# Shaping an antibody against a carboxypeptidase regulatory-like domain

The binder covers a surface made mostly of beta strands, including the N-terminal stretch of the target chain, where exposed backbone lies beside hydrophobic side chains. The target is a carboxypeptidase regulatory-like domain-containing protein from Eubacteriales, possibly a single domain of it, and the binder is an antibody Fv. None of these designs has been made or assayed; all structures and outcomes are computed.

Target: MAYAVIKGLVRDTSRAPVREAVVILERLVPVYNEDLQEEDFSGVYLGHTLTNRYGEFCFPVSDRTSTYRIKVFDNGHGEGRLQ

Starting design: VH: QVQLPESGPRLVKPSETLSLTCSVSGESVSGLLQSWTWIRQHPGKGLEWIGNIFQTGIIEYSPSLKTRLTISIDTSKNQFYLRLNSATAADTAVYYCARLSPREIYEGTYYFGMDVWGQGTTVTVSS VL: DIVMTQSPLSLPVTPGEPASISCRSSQSLLDDDGYNLLDWYLQKPGQSPQLLIYLASNRFSGVPDRFSGSGSGTYFTLKISRVEAEDVGVYYCMQSVQLPPTFGQGTKVEIK

Co-folded model of the target and the binder:
């Protein structure tokens, strides 16, 4: 089976890898906002992962034509250790 | 040396839930692009794909089983699971788990093949 | 679903002679990038299936070079240049160009 892969790397401000950061993949779908009479986007959750010890993450996707959004959350694992 | 033994009850009554575990050894279930699959082989018939799970929690289900089917992964136990609700005699089969291994074939596109299989476990659905 | 049809379903062979198995699909197995998403598996007696050939023509690691795959679109062939006793078993083709992946019905290769 063949998949396109979205890859990334999470680093802090000192360029150290951020381990075990939560990374969420969403697909963006257009929606019409009748109150503002304009097109907007809604995120559909697809999956999530944790960054590895090198701060790396990957998402396989089957639809190469969609627009995707990546959200990153550092839940505090690196904050005390960055000092 | 990666091994994927399947385990679970070998006899399931009709209408009950078929539940299987794949225990992965020699490799982490949670590595980058790690992905895992369930396949079954019916008596006297060929192979049928059940579904895939990626370590990201992205799952693909067989359309014919989707309404009864749950696949999940537990990284702390290094295991992934199959649940098939409302079992019938048609679910009698040898069940295999397998590893999907990535190979980059073109920039940003990966082929996934089932390169390591478990030994299989027979599940019989009968009164 | 894409229907995969293998021929022959039974193939008795004499060791040392060539063997050929065909696989036909109800739809093209070419993906958008021009790759044929067709794999070959062998299930030896009493064993789990094992990957032989991927993407129509690539031998998987450790597979002897007497195995070769060819074909494109809707018609594919697995060839064994000189059959050995260890090659007996059931050979399956599988497509993965669309969901669900589907297998051929199998070709049983056995010694005469």
């Amino acid at each position: 089976m063949a998949y396109a892969v979205i890859k990334g790397l999470v680093r802090d401000t000192s360029r150290a890898p951020v381990r075990e950061a939560v990374v969420i993949l969403e697909r963006l779908v257009p929606v019409y906002n009748e109150d503002l009479q304009e097109e907007d986007f809604s995120g559909v959750y697809l999956g999530h992962t944790l960054t590895n010890r090198y701060g790396e993450f990957c998402f396989p996707v089957s639809d190469r034509t969609s627009t995707y959004r990546i959200k990153v959350f550092d839940n505090g694992h690196g904050e005390g250790r960055l000092q | 040396q990666v091994q994927l033994p399947e385990s679970g009850p070998r006899l399931v009554k009709p209408s009950e839930t078929l539940s299987l575990t794949c225990s992965v050894s020699g490799e982490s279930v949670s590595g980058l692009l790690q992905s895992w699959t369930w396949i079954r082989q019916h008596p006297g018939k060929g192979l049928e794909w059940i579904g895939n799970i990626f370590q990201t929690g992205i799952i693909e289900y067989s359309p014919s089983l989707k309404t009864r089917l749950t696949i999940s992964i537990d990284t702390s136990k290094n295991q992934f699971y199959l649940r098939l609700n409302s079992a019938t005699a048609a679910d009698t089969a040898v069940y295999y788990c397998a590893r999907l291994s990535p190979r980059e074939i073109y920039e940003g596109t990966y082929y996934f093949g089932m390169d390591v299989w478990g030994q299989g476990t027979t599940v019989t659905v009968s009164s | 679903d894409i229907v995969m049809t293998q021929s022959p379903l039974s193939l008795p062979v004499t060791p040392g002679e060539p063997a050929s198995i065909s696989c036909r699909s109800s739809q093209s197995l070419l993906d958008d990038d021009g790759y044929n998403l067709l794999d070959w598996y062998l299930q030896k007696p009493g064993q789990s299936p094992q990957l032989l050939i991927y993407l129509a023509s690539n031998r998987f690691s450790g597979v002897p070079d007497r195995f070769s795959g060819s074909g494109s679109g809707t018609y594919f062939t697995l060839k064994i240049s000189r059959v050995e006793a260890e090659d007996v078993g059931v050979y399956y083709c599988m497509q993965s160009v669309q969901l669900p992946p589907t297998f051929g019905q199998g070709t049983k290769v056995e010694i005469k």

Binder residues are marked VH or VL and numbered sequentially along each chain, not by an antibody scheme. Each step modifies the current lead, initially the starting design.

## Step 1

Is binding lost with VH leucine 32 to glycine, threonine 109 to serine and tyrosine 111 to valine? Yes, predicted binding declines.

VH Leu32, in CDR-H1, rests against target Glu56, Phe57 and Cys58. In CDR-H3, VH Thr109 hydrogen-bonds to target Arg64, while VH Tyr111 grazes target Met1 and Ala2. The variant cannot be placed reliably. Removing the leucine side chain plausibly costs packing, but the swaps are not separated.

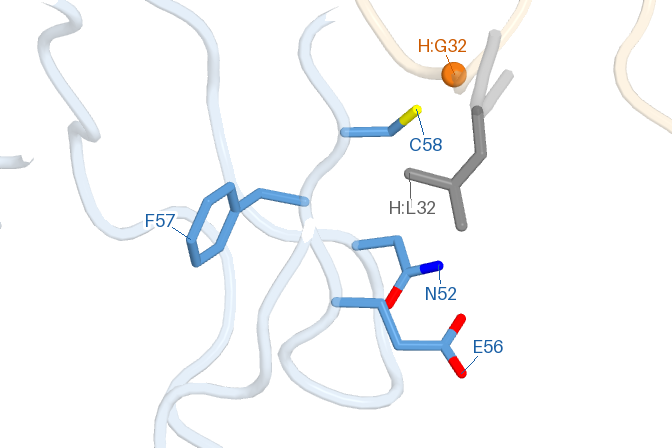
VH leucine 32 to glycine near target Glu56, Phe57 and Cys58, with the old side chain gray, the new residue orange and the target blue. Dashes in these pictures mark polar contacts in a single prediction; the text goes by what most predictions agree on, which may be fewer bonds.

## Step 2

Is VL leucine 37 to proline a gain or a loss for binding? A loss, by prediction.

This CDR-L1 leucine lies against target Ala2, and with proline no dependable complex emerges. Proline restricts the backbone and lacks an amide hydrogen, so it may distort the loop as well as remove that contact.

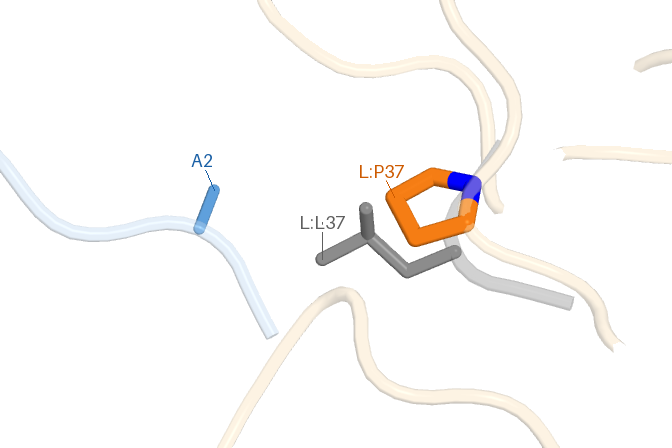
VL leucine 37 to proline beside target Ala2.

## Step 3

Might VH threonine 56 to valine be expected to weaken binding? No; it is predicted to bind better.

In CDR-H2, VH Thr56 pairs its backbone with target His48 and leans on target Phe59. Valine only brushes His48, but its neighbours compensate: VH Gly57 takes over the backbone hydrogen bond, VH Gln55 settles against target Thr49, and VH Ile58 meets Phe59. Trading a hydroxyl for a methyl seems to help by reseating the loop. This variant becomes the current lead.

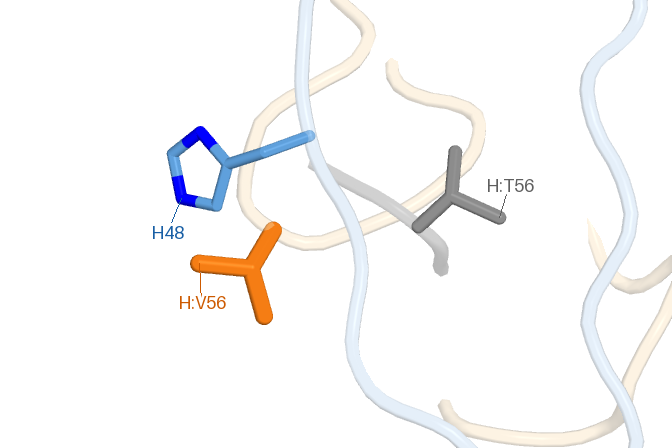
VH threonine 56 to valine near target His48, with the old binder laid onto the new pose.

## Step 4

Does VH leucine 32 to lysine make the binder less effective? Yes, it is modelled as less effective.

The leucine covers target Glu56, Phe57 and Cys58, whereas the lysine variant has no trustworthy placement. Although Glu56 offers an opposite charge, this patch appears to prefer a branched, nonpolar partner.

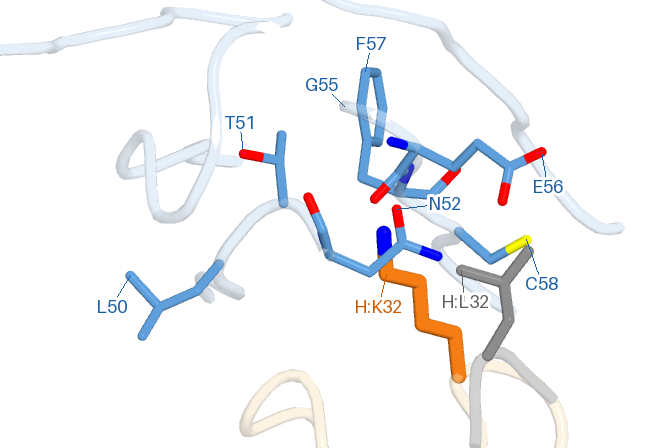
VH leucine 32 to lysine, overlaid on the earlier pose near target Glu56, Phe57 and Cys58.

## Step 5

Do VH leucine 32 to glutamate, phenylalanine 54 to threonine and glycine 57 to asparagine leave the target bound more firmly? No, far less firmly, according to the prediction.

In the current lead, VH Leu32 covers the patch around target Phe57, VH Phe54 contacts target Tyr3 and Pro60, and VH Gly57 bonds to the backbone of target His48. The new contacts are uncertain. Repulsion from target Glu56, a missing aromatic ring and reduced backbone freedom could each contribute.

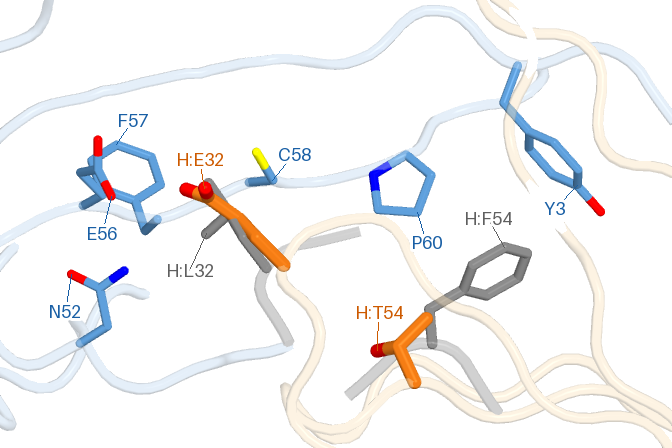
VH leucine 32 to glutamate and phenylalanine 54 to threonine, overlaid on the earlier pose near target Tyr3, Glu56, Phe57 and Pro60.

## Step 6

Consider VH threonine 109 to tyrosine: does it raise, lower or preserve binding? It raises predicted binding.

In the current lead, the threonine merely skims target Tyr3, Ala4 and Arg64. Tyrosine packs against these and target Ala2, although VH Tyr111 gives up its contact with target Met1. The broad ring probably fills space that threonine cannot reach. The swap is carried forward.

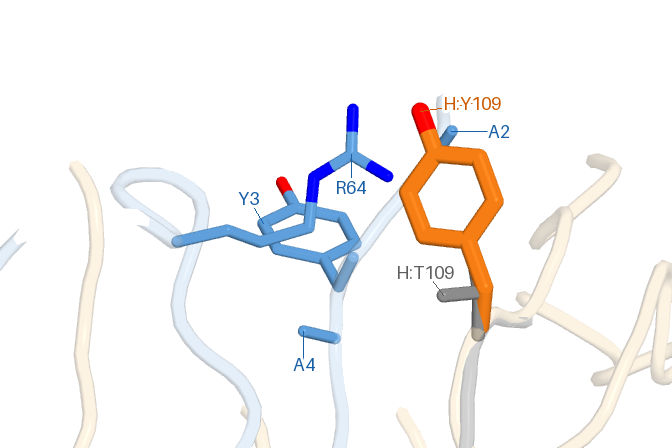
VH threonine 109 to tyrosine among target Ala2, Tyr3, Ala4 and Arg64.

## Step 7

Is binding lost with VH leucine 33 to phenylalanine, VH phenylalanine 54 to isoleucine and VL proline 101 to aspartate? Yes, computed binding declines sharply.

Each position keeps its target partners: Val5 and Cys58 for VH 33, Tyr3 and Pro60 for VH 54, and Met1 for VL 101 in CDR-L3. Gains and losses elsewhere are mixed, so contacts do not explain the drop. Burying a carboxylate against methionine is one possible cost.

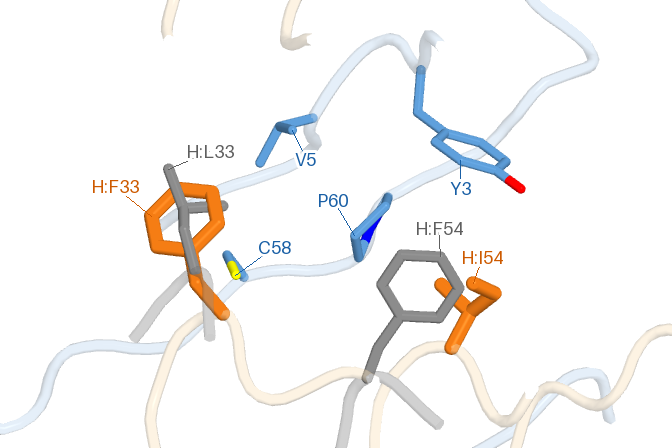
VH leucine 33 to phenylalanine and phenylalanine 54 to isoleucine with target Tyr3, Val5, Cys58 and Pro60.

## Step 8

Do VH serine 35 to phenylalanine, isoleucine 58 to phenylalanine and glycine 108 to aspartate amount to a gain or a loss? A predicted gain.

VH Ser35 has no stable partner, but its replacement reaches target Cys58 and Pro60. VH Phe58 retains target Phe59 and Pro60 and adds Leu25 and Leu46. VH Asp108 preserves glycine's backbone bond to target Val5. Nearby, VH Asn52 gains a hydrogen bond to target Tyr3, while VH Leu33 loses its packing. Wider aromatic coverage is a likely benefit, though no swap is isolated. All three enter the current lead.

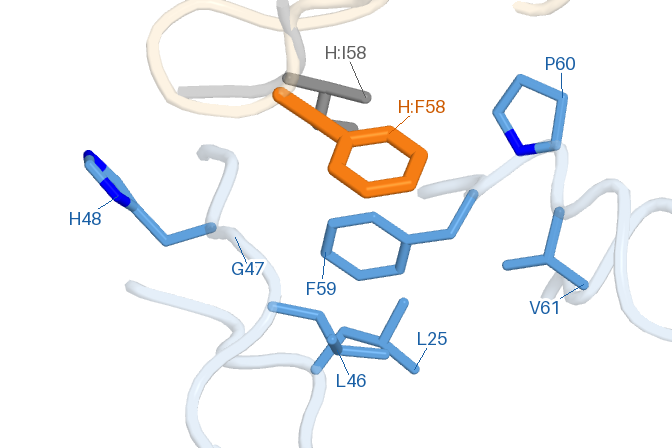
VH isoleucine 58 to phenylalanine near target Leu25, Leu46, Phe59 and Pro60.

## Step 9

Might VH glycine 57 to valine, VH leucine 100 to isoleucine and VL leucine 37 to isoleucine give poorer binding? Yes, much poorer binding is expected.

VH Val57 touches target His48 but lacks glycine's backbone bond. VH Ile100 only grazes target Met1, where leucine sits snugly, and VL 37 remains marginal near target Ala2. Target Tyr3 also loses contact with VH Phe54 and its bond to VH Asn52. All the new side chains branch close to the backbone, which may strain these loops.

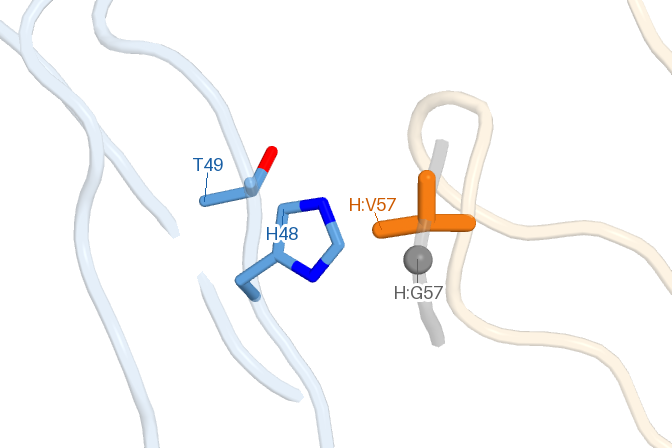
VH glycine 57 to valine beside target His48 and Thr49.

## Step 10

Do VH asparagine 52 to isoleucine, VL tyrosine 35 to alanine and VL asparagine 36 to serine render the binder less effective? No; it is modelled as about equally effective.

Isoleucine cannot keep asparagine's hydrogen bond to target Tyr3, and VH Glu60 stops packing there too. Neither VL position steadily touches the target, before or after. Why the losses cost so little is unclear, and the current lead stays.

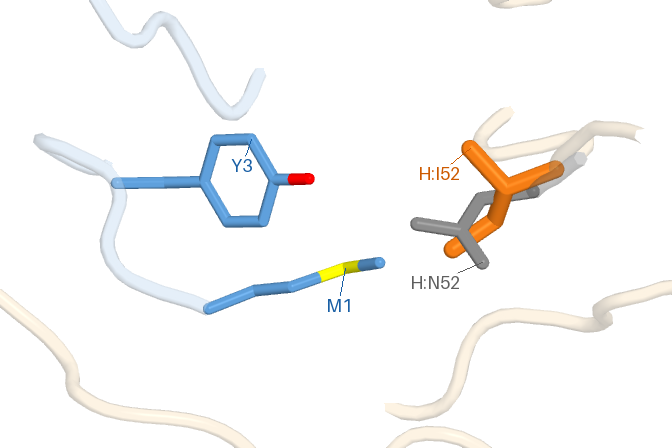
VH asparagine 52 to isoleucine near target Met1 and Tyr3.

## Step 11

Is the target held more firmly after VH phenylalanine 35 to tyrosine, VH valine 56 to threonine and VL proline 101 to glutamate? No, the computed hold is far weaker.

VH Tyr35 keeps target Pro60 but loses Cys58, and VH Thr56 trades packing on target Thr49 for a hydrogen bond to His48. VL Glu101 still meets target Met1, but framework VH Trp49 no longer does. Hydrogen bonds from VH Asn52 and Gln55 also disappear. As in step 7, an acid beside Met1 is a suspect, without proof.

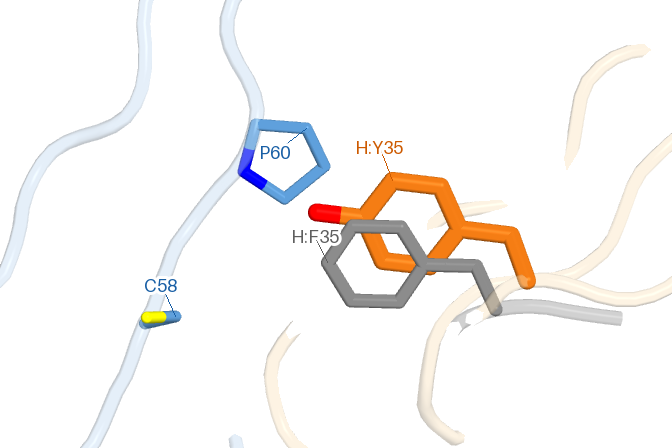
VH phenylalanine 35 to tyrosine beside target Cys58 and Pro60.

## Step 12

Consider VH glutamate 107 to aspartate: does binding rise, fall or hold? It roughly holds, by prediction.

Neither residue at this CDR-H3 position makes lasting contact with the target, so shortening the side chain while keeping its charge presumably changes little. The swap is not kept.

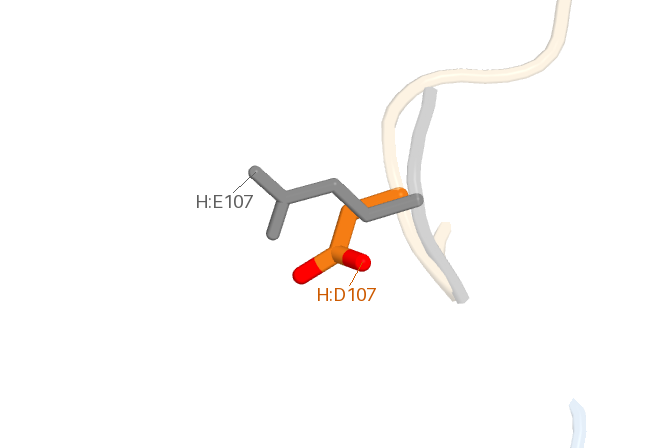
VH glutamate 107 to aspartate, with no target residue close enough to draw.

## Step 13

Is binding lost with VH asparagine 52 to isoleucine alone? Yes, modelled binding declines.

The hydrogen bond to target Tyr3 gives way to packing on target Met1. VH Glu60 loses its packing on Tyr3, and VH Tyr111 on target Ala2. New contacts, including a salt bridge between VH Asp108 and target Lys7, apparently fail to compensate. Comparison with step 10 suggests that the cost depends on accompanying swaps.

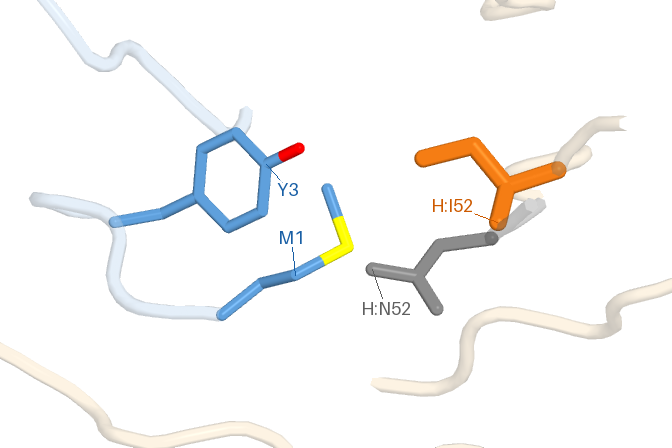
VH asparagine 52 to isoleucine with target Met1 and Tyr3.

## Step 14

Are VH glycine 57 to proline, tyrosine 109 to tryptophan and phenylalanine 112 to serine together a gain or a loss? A large predicted loss.

VH Gly57 and Phe112 make backbone bonds to target His48 and Met1 respectively, and the rings of VH Tyr109 and Phe112 both contact target Tyr3. The variant yields no credible arrangement. Proline may disrupt backbone pairing, tryptophan may be too bulky, and serine removes a ring; their shares are unknown.

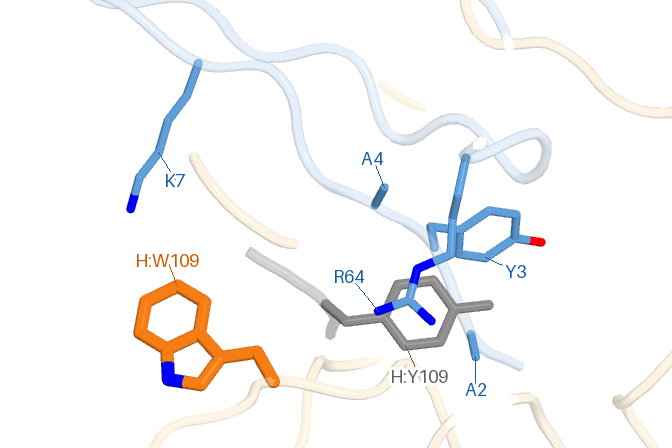
VH tyrosine 109 to tryptophan, overlaid on the earlier pose near target Ala2, Tyr3, Ala4 and Arg64.

## Step 15

Might VH asparagine 52 to isoleucine, VH valine 56 to threonine and VL aspartate 32 to serine give poorer binding? No; better binding is expected.

VH Ile52 now replaces the hydrogen bond to target Tyr3 with packing on that same residue. VH Thr56 keeps valine's contact with target Thr49, adds His48 and Phe59, and pairs with the His48 backbone. VL Ser32 drops a faint contact with target Arg64. VH Leu33 regains target Val5 and Cys58, while VH Phe35 replaces VH Phe54 against Tyr3. Both VH swaps also occur in losing variants, so the benefit seems to belong to the combination, which is kept.

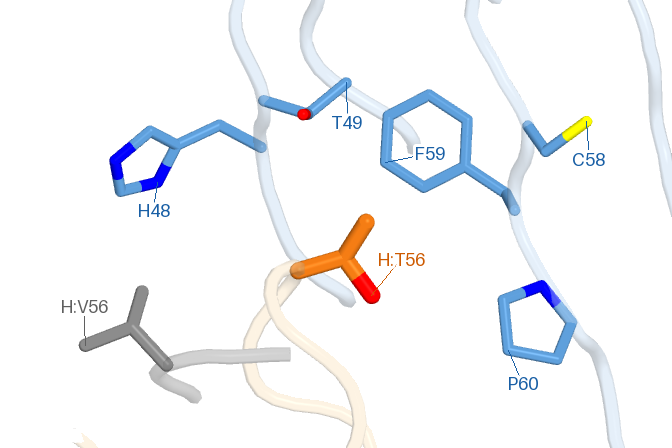
VH valine 56 to threonine near target His48, Thr49 and Phe59, with the old binder laid onto the new pose.

## What this target wants

The step 15 design is the best overall, predicted to bind far better than the start. It carries VH Phe35, Ile52, Phe58, Asp108 and Tyr109 plus VL Ser32, with VH 56 back at threonine.

Final design: VH: QVQLPESGPRLVKPSETLSLTCSVSGESVSGLLQFWTWIRQHPGKGLEWIGIIFQTGFIEYSPSLKTRLTISIDTSKNQFYLRLNSATAADTAVYYCARLSPREIYEDYYYFGMDVWGQGTTVTVSS VL: DIVMTQSPLSLPVTPGEPASISCRSSQSLLDSDGYNLLDWYLQKPGQSPQLLIYLASNRFSGVPDRFSGSGSGTYFTLKISRVEAEDVGVYYCMQSVQLPPTFGQGTKVEIK

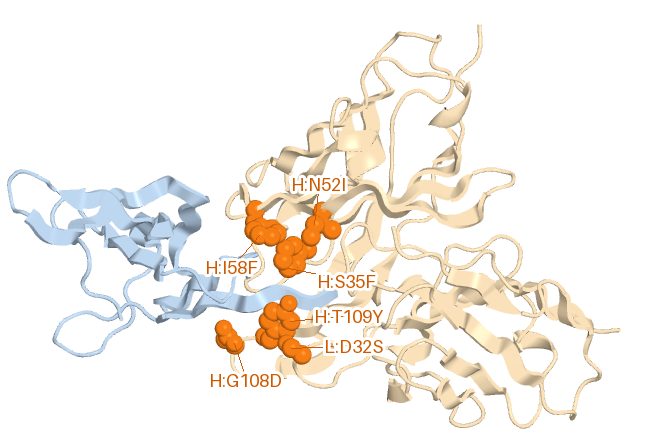
The final complex, with the target pale blue, the binder pale orange and side chains that differ from the start as orange spheres.

The predictions favor backbone pairing surrounded by nonpolar packing. VH Asp108, Tyr110 and Phe112 pair with target Val5, Tyr3 and Met1, while CDR-H2 pairs with target His48. Tyrosine at VH 109 helps on its own, and phenylalanines at VH 35 and 58, around target Pro60, belong to a favorable combination. Leucine suits VH 32, and VH Trp49, VH Leu100 and VL Pro101 give target Met1 a hydrophobic seat.

They disfavor charge at VH 32 and proline at VL 37. With less certainty, since these swaps come in groups, they also disfavor acids at VL 101 and replacing VH Phe54 or Gly57. At VH 52 and 56 the preference depends on context, with isoleucine and threonine favored together alongside VL Ser32.